# Antibody mutations at a helical site on an acyl carrier protein

The site on this acyl carrier protein, from an unclassified Solwaraspora, mixes nonpolar side chains with polar and charged ones. An antibody Fv must cover the former without stripping water from the latter and leaving them unpartnered. All structures and binding effects here come from computation, not experiment.

Target sequence: MRADDHDQPAATDGARYRQTLQALQRVLARILVDAGEPDPGPIPPERRITDVAANSVQLLQVHAGLEEELGIEIAAAALFEHDSLADLARHLCPTG

Starting Fv: VH: EVQLVESGGGLVQPGGSLRLSCAASGFTSSFGLMHWVRQAPGKGLEWVASIFTDAGITSYADSVKGRFTISADTSKNTAYLQMNSLRAEDTAVYYCARLEVRRRRYYQLREYWGQGTLVTVSS VL: DIQMTQSPSSLSASVGDRVTITCRASQSSSDDVAWYQQKPGKAPKLLIYSNSNLASGVPSRFSGSRSGTDFTLTISSLQPEDFATYYCQQGYNPGSPYTFGQGTKVEIK

Structure prediction before any mutation:
């Protein structure tokens, strides 16, 4: 097993990660605005998903919105197994 | 279109058991939040238990913890409520409900309810 | 465990009246509430979720708001079909209890 400083992902992997993270950020921002909150701007990648999407309705909305934005099927368990936006985006990156 | 149908209610003696089913159809996503909510005759609504159908995360009202178990079979789009050690105060109409969102309008919540099934716990 | 205290327990009103129903949560929190309508012999119907969001197909005369631990449902101009019992409900958090208020019966004057 190689150390954590193993070769950097290809540029395609980095672009897919950024695309996935940005989709999650957009979905969360829309959900908050639709709930009557101010537009949060760019949500920090280290934020806990459950701190941003604080209730069960918002978790359903995040799941559906991310599937729509990315055009993929996402196992619901992934929302509960990954803490931060960055962690979830990394998990959903197709080359993972 | 979207339908929830409860079944399994009936008359049972104190200490007995029943299993309720909530069959769901017409949904576009396997991920949803299913609730059991009961209403005793002439009384208000009381939440009983919930499950995220795809993730299996459950929660229970204090009044039923240790006696009731919620579960789901995603292959049949059905949620279950196993009720053990039944008491007279469990007598109620039991409703199932499901919260769902659609991908294209994920900021819009939809909630669906079944017709209810009567559970009577009496000697 | 959060208790939801709903008031009033009942009210009488005429068509066209502005109606306000309040729920108070026993704990200060960021928890959101939902509002339900129920008619005799029928399942409840979701009206408002996340304090102020209208559920699909719900008329715009219904609105919800929050001030601290006080949550309010307002019907701006009561219609004949709005005579029903209304419940607040909190606890849309994963793994947390979901708690209903005691209900408010809105009757025709």
């Amino acid at each position: 097993m190689r150390a954590d400083d193993h070769d950097q992902p290809a540029a395609t992997d980095g672009a897919r990660y950024r695309q996935t993270l940005q989709a999650l950020q957009r979905v969360l921002a829309r959900i908050l605005v639709d709930a009557g909150e101010p537009d949060p701007g760019p949500i920090p990648p280290e934020r806990r998903i459950t701190d941003v999407a604080a209730n069960s309705v918002q978790l359903l909305q995040v799941h559906a919105g991310l599937e729509e934005e990315l055009g993929i099927e996402i196992a619901a368990a992934a929302l509960f197994e990954h803490d931060s936006l960055a962690d979830l985006a990394r998990h959903l990156c197709p080359t993972g | 279109e979207v339908q929830l149908v409860e079944s399994g209610g009936g008359l049972v003696q104190p200490g007995g058991s029943l299993r309720l089913s909530c069959a769901a159809s017409g949904f576009t996503s396997s991920f949803g939040l299913m609730h059991w909510v009961r209403q005793a005759p002439g009384k208000g609504l009381e939440w009983v238990a919930s499950i995220f159908t795809d993730a299996g995360i459950t929660s229970y009202a204090d009044s039923v913890k240790g006696r009731f178990t919620i579960s789901a079979d995603t292959s049949k789009n059905t949620a279950y409520l196993q009720m053990n050690s039944l008491r007279a105060e469990d007598t109620a109409v039991y409703y199932c409900a499901r919260l769902e969102v659609r991908r294209r309008r994920y900021y819009q919540l939809r909630e669906y309810w079944g017709q209810g099934t009567l559970v009577t716990v009496s000697s | 465990d959060i208790q939801m205290t709903q008031s009033p327990s009942s009210l009488s009103a005429s068509v066209g009246d502005r109606v306000t129903i309040t729920c108070r949560a026993s704990q200060s929190s960021s928890d959101d509430v939902a509002w339900y309508q129920q008619k005799p012999g029928k399942a409840p119907k979701l009206l408002i979720y996340s304090n102020s969001n209208l559920a699909s197909g719900v008329p715009s005369r219904f609105s919800g708001s929050r001030s601290g631990t006080d949550f309010t449902l307002t019907i701006s101009s009561l219609q004949p079909e709005d005579f029903a019992t209304y419940y607040c409900q909190q606890g849309y958090n994963p793994g947390s209890p979901y708690t209903f208020g005691q209900g408010t019966k809105v009757e025709i004057k």

Numbering is sequential along each chain. Antibody residues are marked heavy or light, and unmarked residues belong to the target. Each candidate is made from, and compared with, the best design so far, called the reference.

## 1. Heavy position 31

With glycine in place of heavy Phe31, the candidate ranks worse. The CDR-H1 ring rests against Leu60, His63, Ala76 and Phe80, whereas the glycine cannot be placed with confidence. Removing the side chain probably uncovers this largely nonpolar patch, and phenylalanine stays.

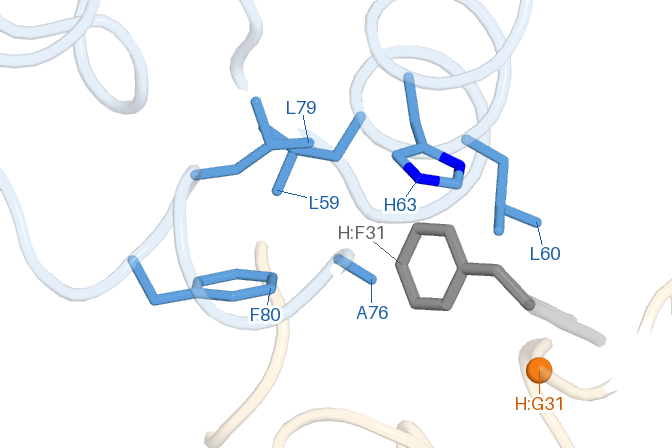
Glycine in place of heavy Phe31 near Leu60, His63, Ala76 and Phe80, with the old side chain gray, the new residue orange and target residues blue. Throughout, dashed lines are the polar contacts of just the one model drawn; the description keeps to bonds found in a majority of the models.

## 2. Light position 94

With tyrosine in place of light Pro94, the candidate ranks better. Proline in CDR-L3 lies against Asn55 and Leu59. Tyrosine keeps Leu59, reaches Thr50 and Phe80, and forms a main-chain hydrogen bond with Ala54. Its larger ring and its backbone NH, which proline lacks, may both help. This becomes the reference.

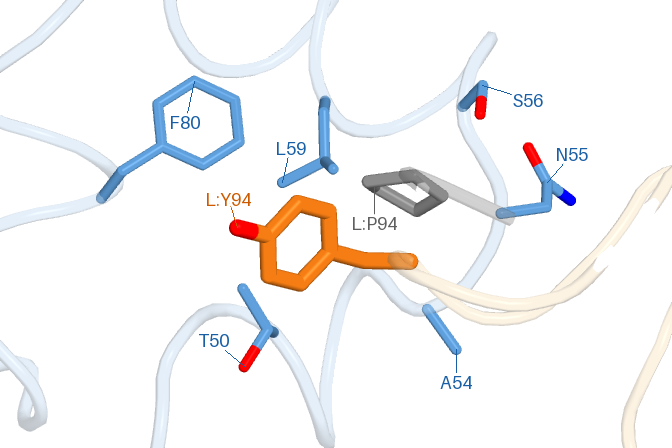
Tyrosine in place of light Pro94, with Thr50, Ala54, Leu59 and Phe80.

## 3. Light position 92

Methionine in place of light Tyr92 leaves the ranking about level. The main-chain hydrogen bond with Ser56 persists, while methionine adds further backbone bonding there and contact with Asn55 and Val57. These additions bring no evident advantage, and the reference is unchanged.

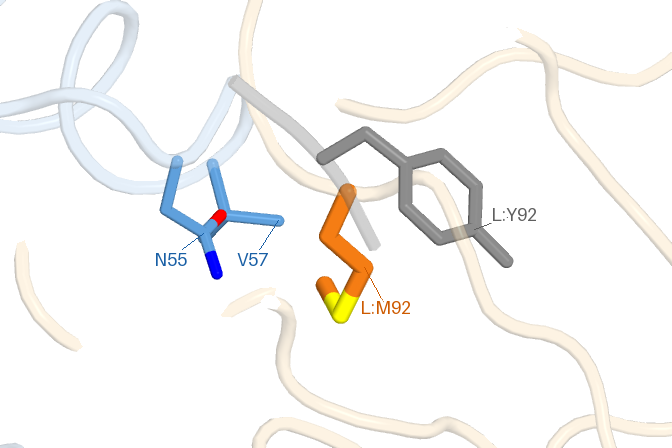
Methionine in place of light Tyr92, with Asn55 and Val57.

## 4. Heavy position 32

Isoleucine in place of heavy Gly32 has a negative predicted effect. Either residue only grazes Leu60, although heavy Phe31 now also reaches Leu79. The contacts do not explain the decline; a branched residue may suit the loop's shape poorly. Glycine stays.

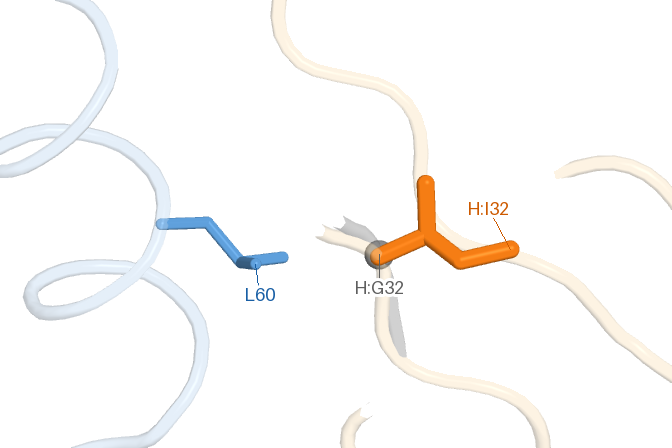
Isoleucine in place of heavy Gly32, with Leu60.

## 5. Heavy position 52

Tyrosine in place of heavy Phe52 is inferior by the score. Phenylalanine in CDR-H2 sits against Ser56, Leu60 and Phe80. Tyrosine hydrogen-bonds to Ser56 and keeps Phe80 but leaves Leu60, so the new bond apparently fails to repay the lost packing. The mutation is dropped.

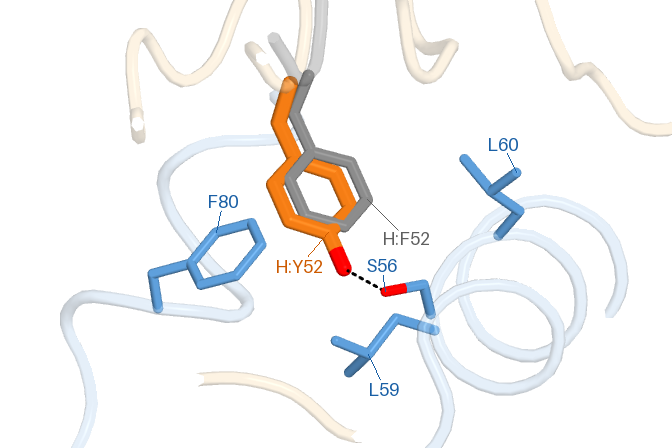
Tyrosine in place of heavy Phe52, with Ser56, Leu60 and Phe80.

## 6. Heavy position 55

Arginine in place of heavy Ala55 ranks worse. Alanine fits against Ala76 and Phe80, but arginine finds no lasting partner. Heavy Tyr107 gains Ile31, while light Tyr94 shifts toward Ala53 and loses Phe80 and its Ala54 hydrogen bond. A long, charged side chain seems ill suited to this nonpolar spot, and alanine stays.

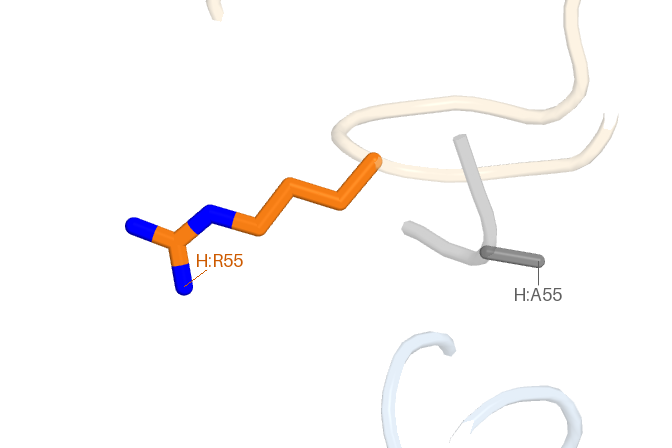
Arginine in place of heavy Ala55, with the old binder laid onto the new pose and no target residue close enough to draw.

## 7. Heavy position 103

For lysine in place of heavy Arg103, the predicted effect is about neutral. Arginine in CDR-H3 lies along Glu67 and Glu68; lysine touches Ala64 and forms a salt bridge with Glu67. Either positive side chain appears to suit this acidic edge. Arginine is retained.

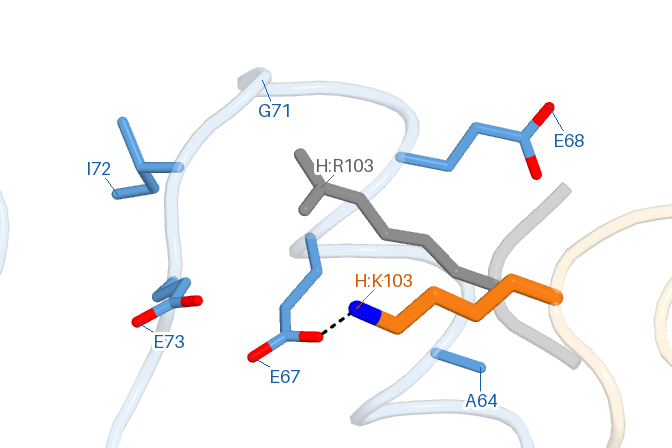
Lysine in place of heavy Arg103, with Ala64, Glu67 and Glu68.

## 8. Heavy position 107 and light position 92

Phenylalanine in place of heavy Tyr107, together with methionine in place of light Tyr92, is superior by the score. Heavy Tyr107 only brushes Gln61 in the reference, whereas phenylalanine settles against Arg30, Ile31 and Asp34. Light Met92 here just skims Ala54 and Asn55, without the tyrosine's bond to Ser56. Methionine alone was neutral, which points toward the phenylalanine, though the two may act together. Both enter the reference.

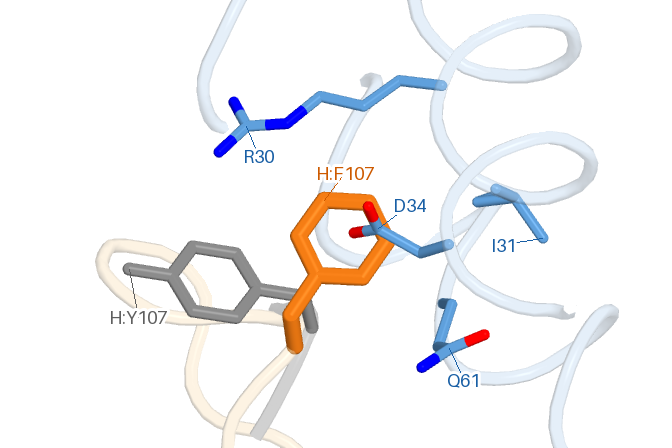
Phenylalanine in place of heavy Tyr107, with Arg30, Ile31, Asp34 and Gln61.

## 9. Heavy position 106

The predicted effect of alanine in place of heavy Tyr106 is negative. Tyrosine covers Gln61, Ala64 and Gly65, while alanine makes no sustained contact. Heavy Arg103 loses Glu67 and Glu68, and heavy Phe107 trades Asp34 for Gly65. The ring may therefore position its CDR-H3 neighbors as well as cover the helix, and it stays.

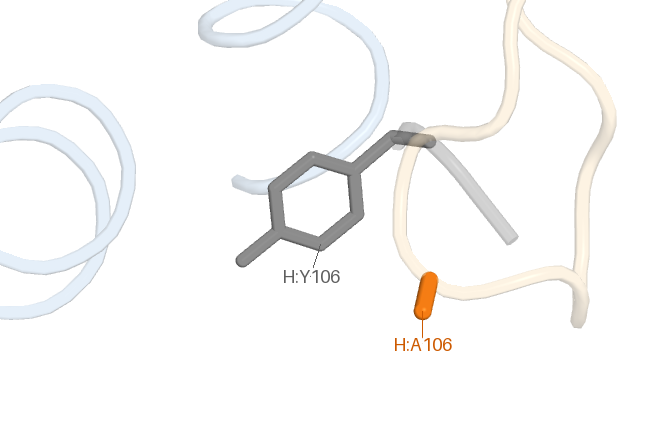
Alanine in place of heavy Tyr106, with the old binder laid onto the new pose and no target residue close enough to draw.

## 10. Heavy position 54 and light position 94

With tyrosine in place of heavy Asp54 and methionine in place of light Tyr94, the candidate ranks far worse. Aspartate touches Ala76 and hydrogen-bonds to its backbone; tyrosine does neither. Methionine preserves the Ala54 bond and the Leu59 and Phe80 contacts but loses Thr50. Heavy Arg103 also loses Glu68, while heavy Phe52 and Tyr106 gain contacts. The missing Ala76 bond is a plausible cause, but neither mutation is tested alone. Both are dropped.

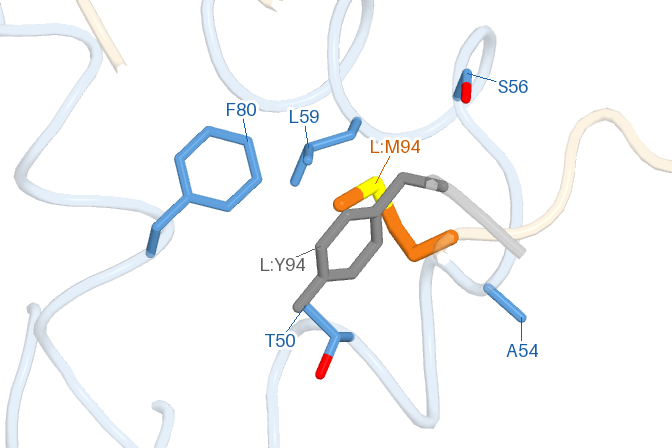
Methionine in place of light Tyr94, with Thr50, Ala54, Leu59 and Phe80.

## 11. Heavy position 52

Leucine in place of heavy Phe52 ranks worse. It keeps Ser56 and Leu60 but misses Phe80. Despite some new packing elsewhere, heavy Asp54 loses its Ala76 bond and heavy Arg103 leaves both glutamates. Like tyrosine, leucine covers only part of phenylalanine's patch, a likely reason for the decline. The reference stands.

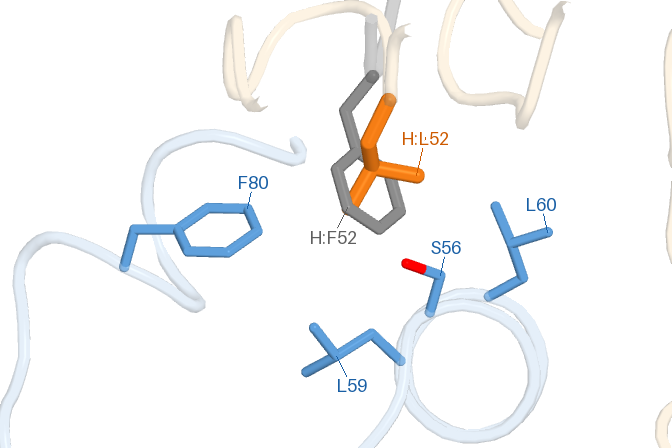
Leucine in place of heavy Phe52, with Ser56, Leu60 and Phe80.

## 12. Heavy position 106

Aspartate in place of heavy Tyr106 is inferior by the score. It gives up the ring's packing on Gln61, Ala64 and Gly65 and scarcely reaches Arg30. Neighbors pick up some of those contacts, but heavy Arg103 again loses the glutamates and heavy Phe107 loses Asp34. The resemblance to alanine suggests that the missing ring is the problem. Tyrosine remains.

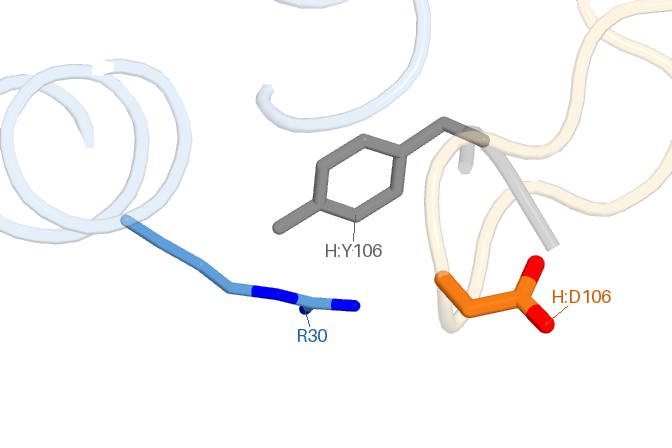
Aspartate in place of heavy Tyr106 near Arg30, with the old binder laid onto the new pose.

## 13. Heavy position 52 and light position 29

Leucine in place of heavy Phe52, combined with isoleucine in place of light Ser29, ranks far worse. Leucine now holds only Phe80. Heavy Asp54 leaves Ala76 entirely and heavy Arg103 loses Glu68, although CDR-H3 gains packing elsewhere. The drop exceeds that of leucine alone, suggesting an added cost from isoleucine. Contacts at light position 29 in CDR-L1 cannot explain this, since neither residue steadily engages the target. Neither mutation is kept.

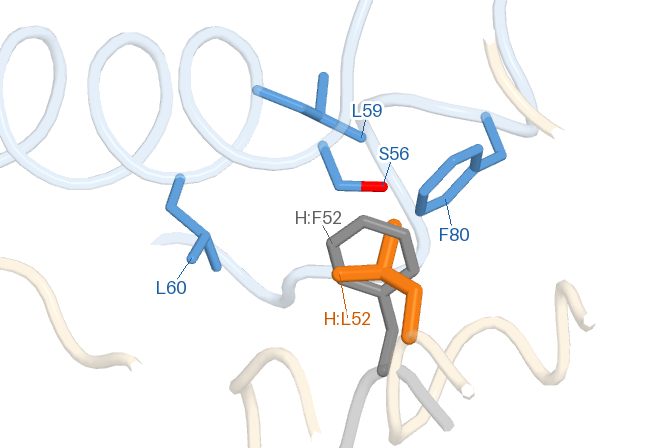
Leucine in place of heavy Phe52, with Ser56, Leu59, Leu60 and Phe80.

## 14. Light position 53

Lysine in place of light Asn53 has a positive predicted effect. Asparagine in CDR-L2 hardly reaches Asp34, whereas lysine forms a salt bridge with it. Greater length and a complementary charge probably account for the gain, and this becomes the reference.

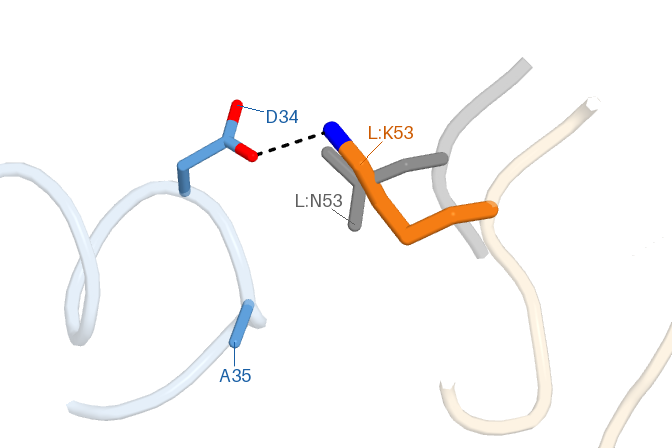
Lysine in place of light Asn53, with Asp34 and Ala35.

## 15. Heavy position 52

On the updated reference, leucine in place of heavy Phe52 ranks worse. Of the ring's partners it keeps only Leu60. Heavy Asp54 loses its Ala76 bond, heavy Ala55 leaves Ala76, and light Met92 loses the main-chain bond with Ser56 that it has in this reference. The recurring disruption at Ala76 suggests that the ring helps seat CDR-H2, and phenylalanine stays.

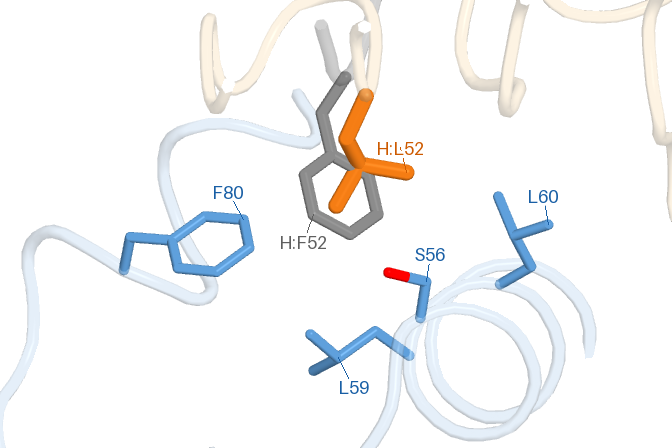
Leucine in place of heavy Phe52, with Ser56, Leu59, Leu60 and Phe80.

## 16. Light position 32

Serine in place of light Asp32 ranks about the same. Both hydrogen-bond to Asn55, so this CDR-L1 contact appears not to require a negative charge. The reference keeps aspartate.

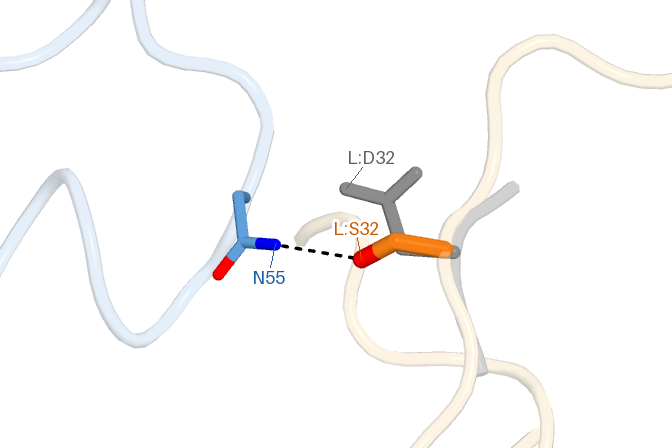
Serine in place of light Asp32, with Asn55.

## The final design and what the target favors

Candidate 14 is the best overall, carrying heavy Phe107 and light Lys53, Met92 and Tyr94. It ranks far better than the start, with moderate confidence in its predicted interface.

Final Fv: VH: EVQLVESGGGLVQPGGSLRLSCAASGFTSSFGLMHWVRQAPGKGLEWVASIFTDAGITSYADSVKGRFTISADTSKNTAYLQMNSLRAEDTAVYYCARLEVRRRRYFQLREYWGQGTLVTVSS VL: DIQMTQSPSSLSASVGDRVTITCRASQSSSDDVAWYQQKPGKAPKLLIYSNSKLASGVPSRFSGSRSGTDFTLTISSLQPEDFATYYCQQGMNYGSPYTFGQGTKVEIK

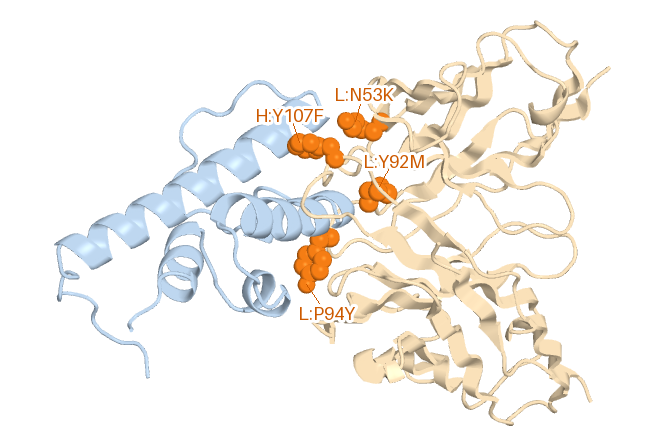
The whole final complex, with the target pale blue, the binder pale orange and side chains that differ from the start as orange spheres.

The predictions favor aromatic coverage of the surface around Leu59, Leu60 and Phe80, supplied by heavy Phe31, heavy Phe52 and light Tyr94. Beside these, small heavy Ala55 fits against Ala76, and heavy Asp54 bonds to that residue's backbone. In CDR-H3, heavy Tyr106 covers Gln61, Ala64 and Gly65, and heavy Phe107 lies against Arg30, Ile31 and Asp34.

At the acidic edges, the predictions favor positive side chains: light Lys53 for Asp34, and arginine or lysine at heavy 103 for Glu67. Asn55 accepts either small polar partner tried at light 32, and Ser56 bonds to the backbone at light 92.

They disfavor removing the rings at heavy 31, 52 or 106, adding a hydroxyl at heavy 52, and introducing bulky residues at heavy 32 or 55.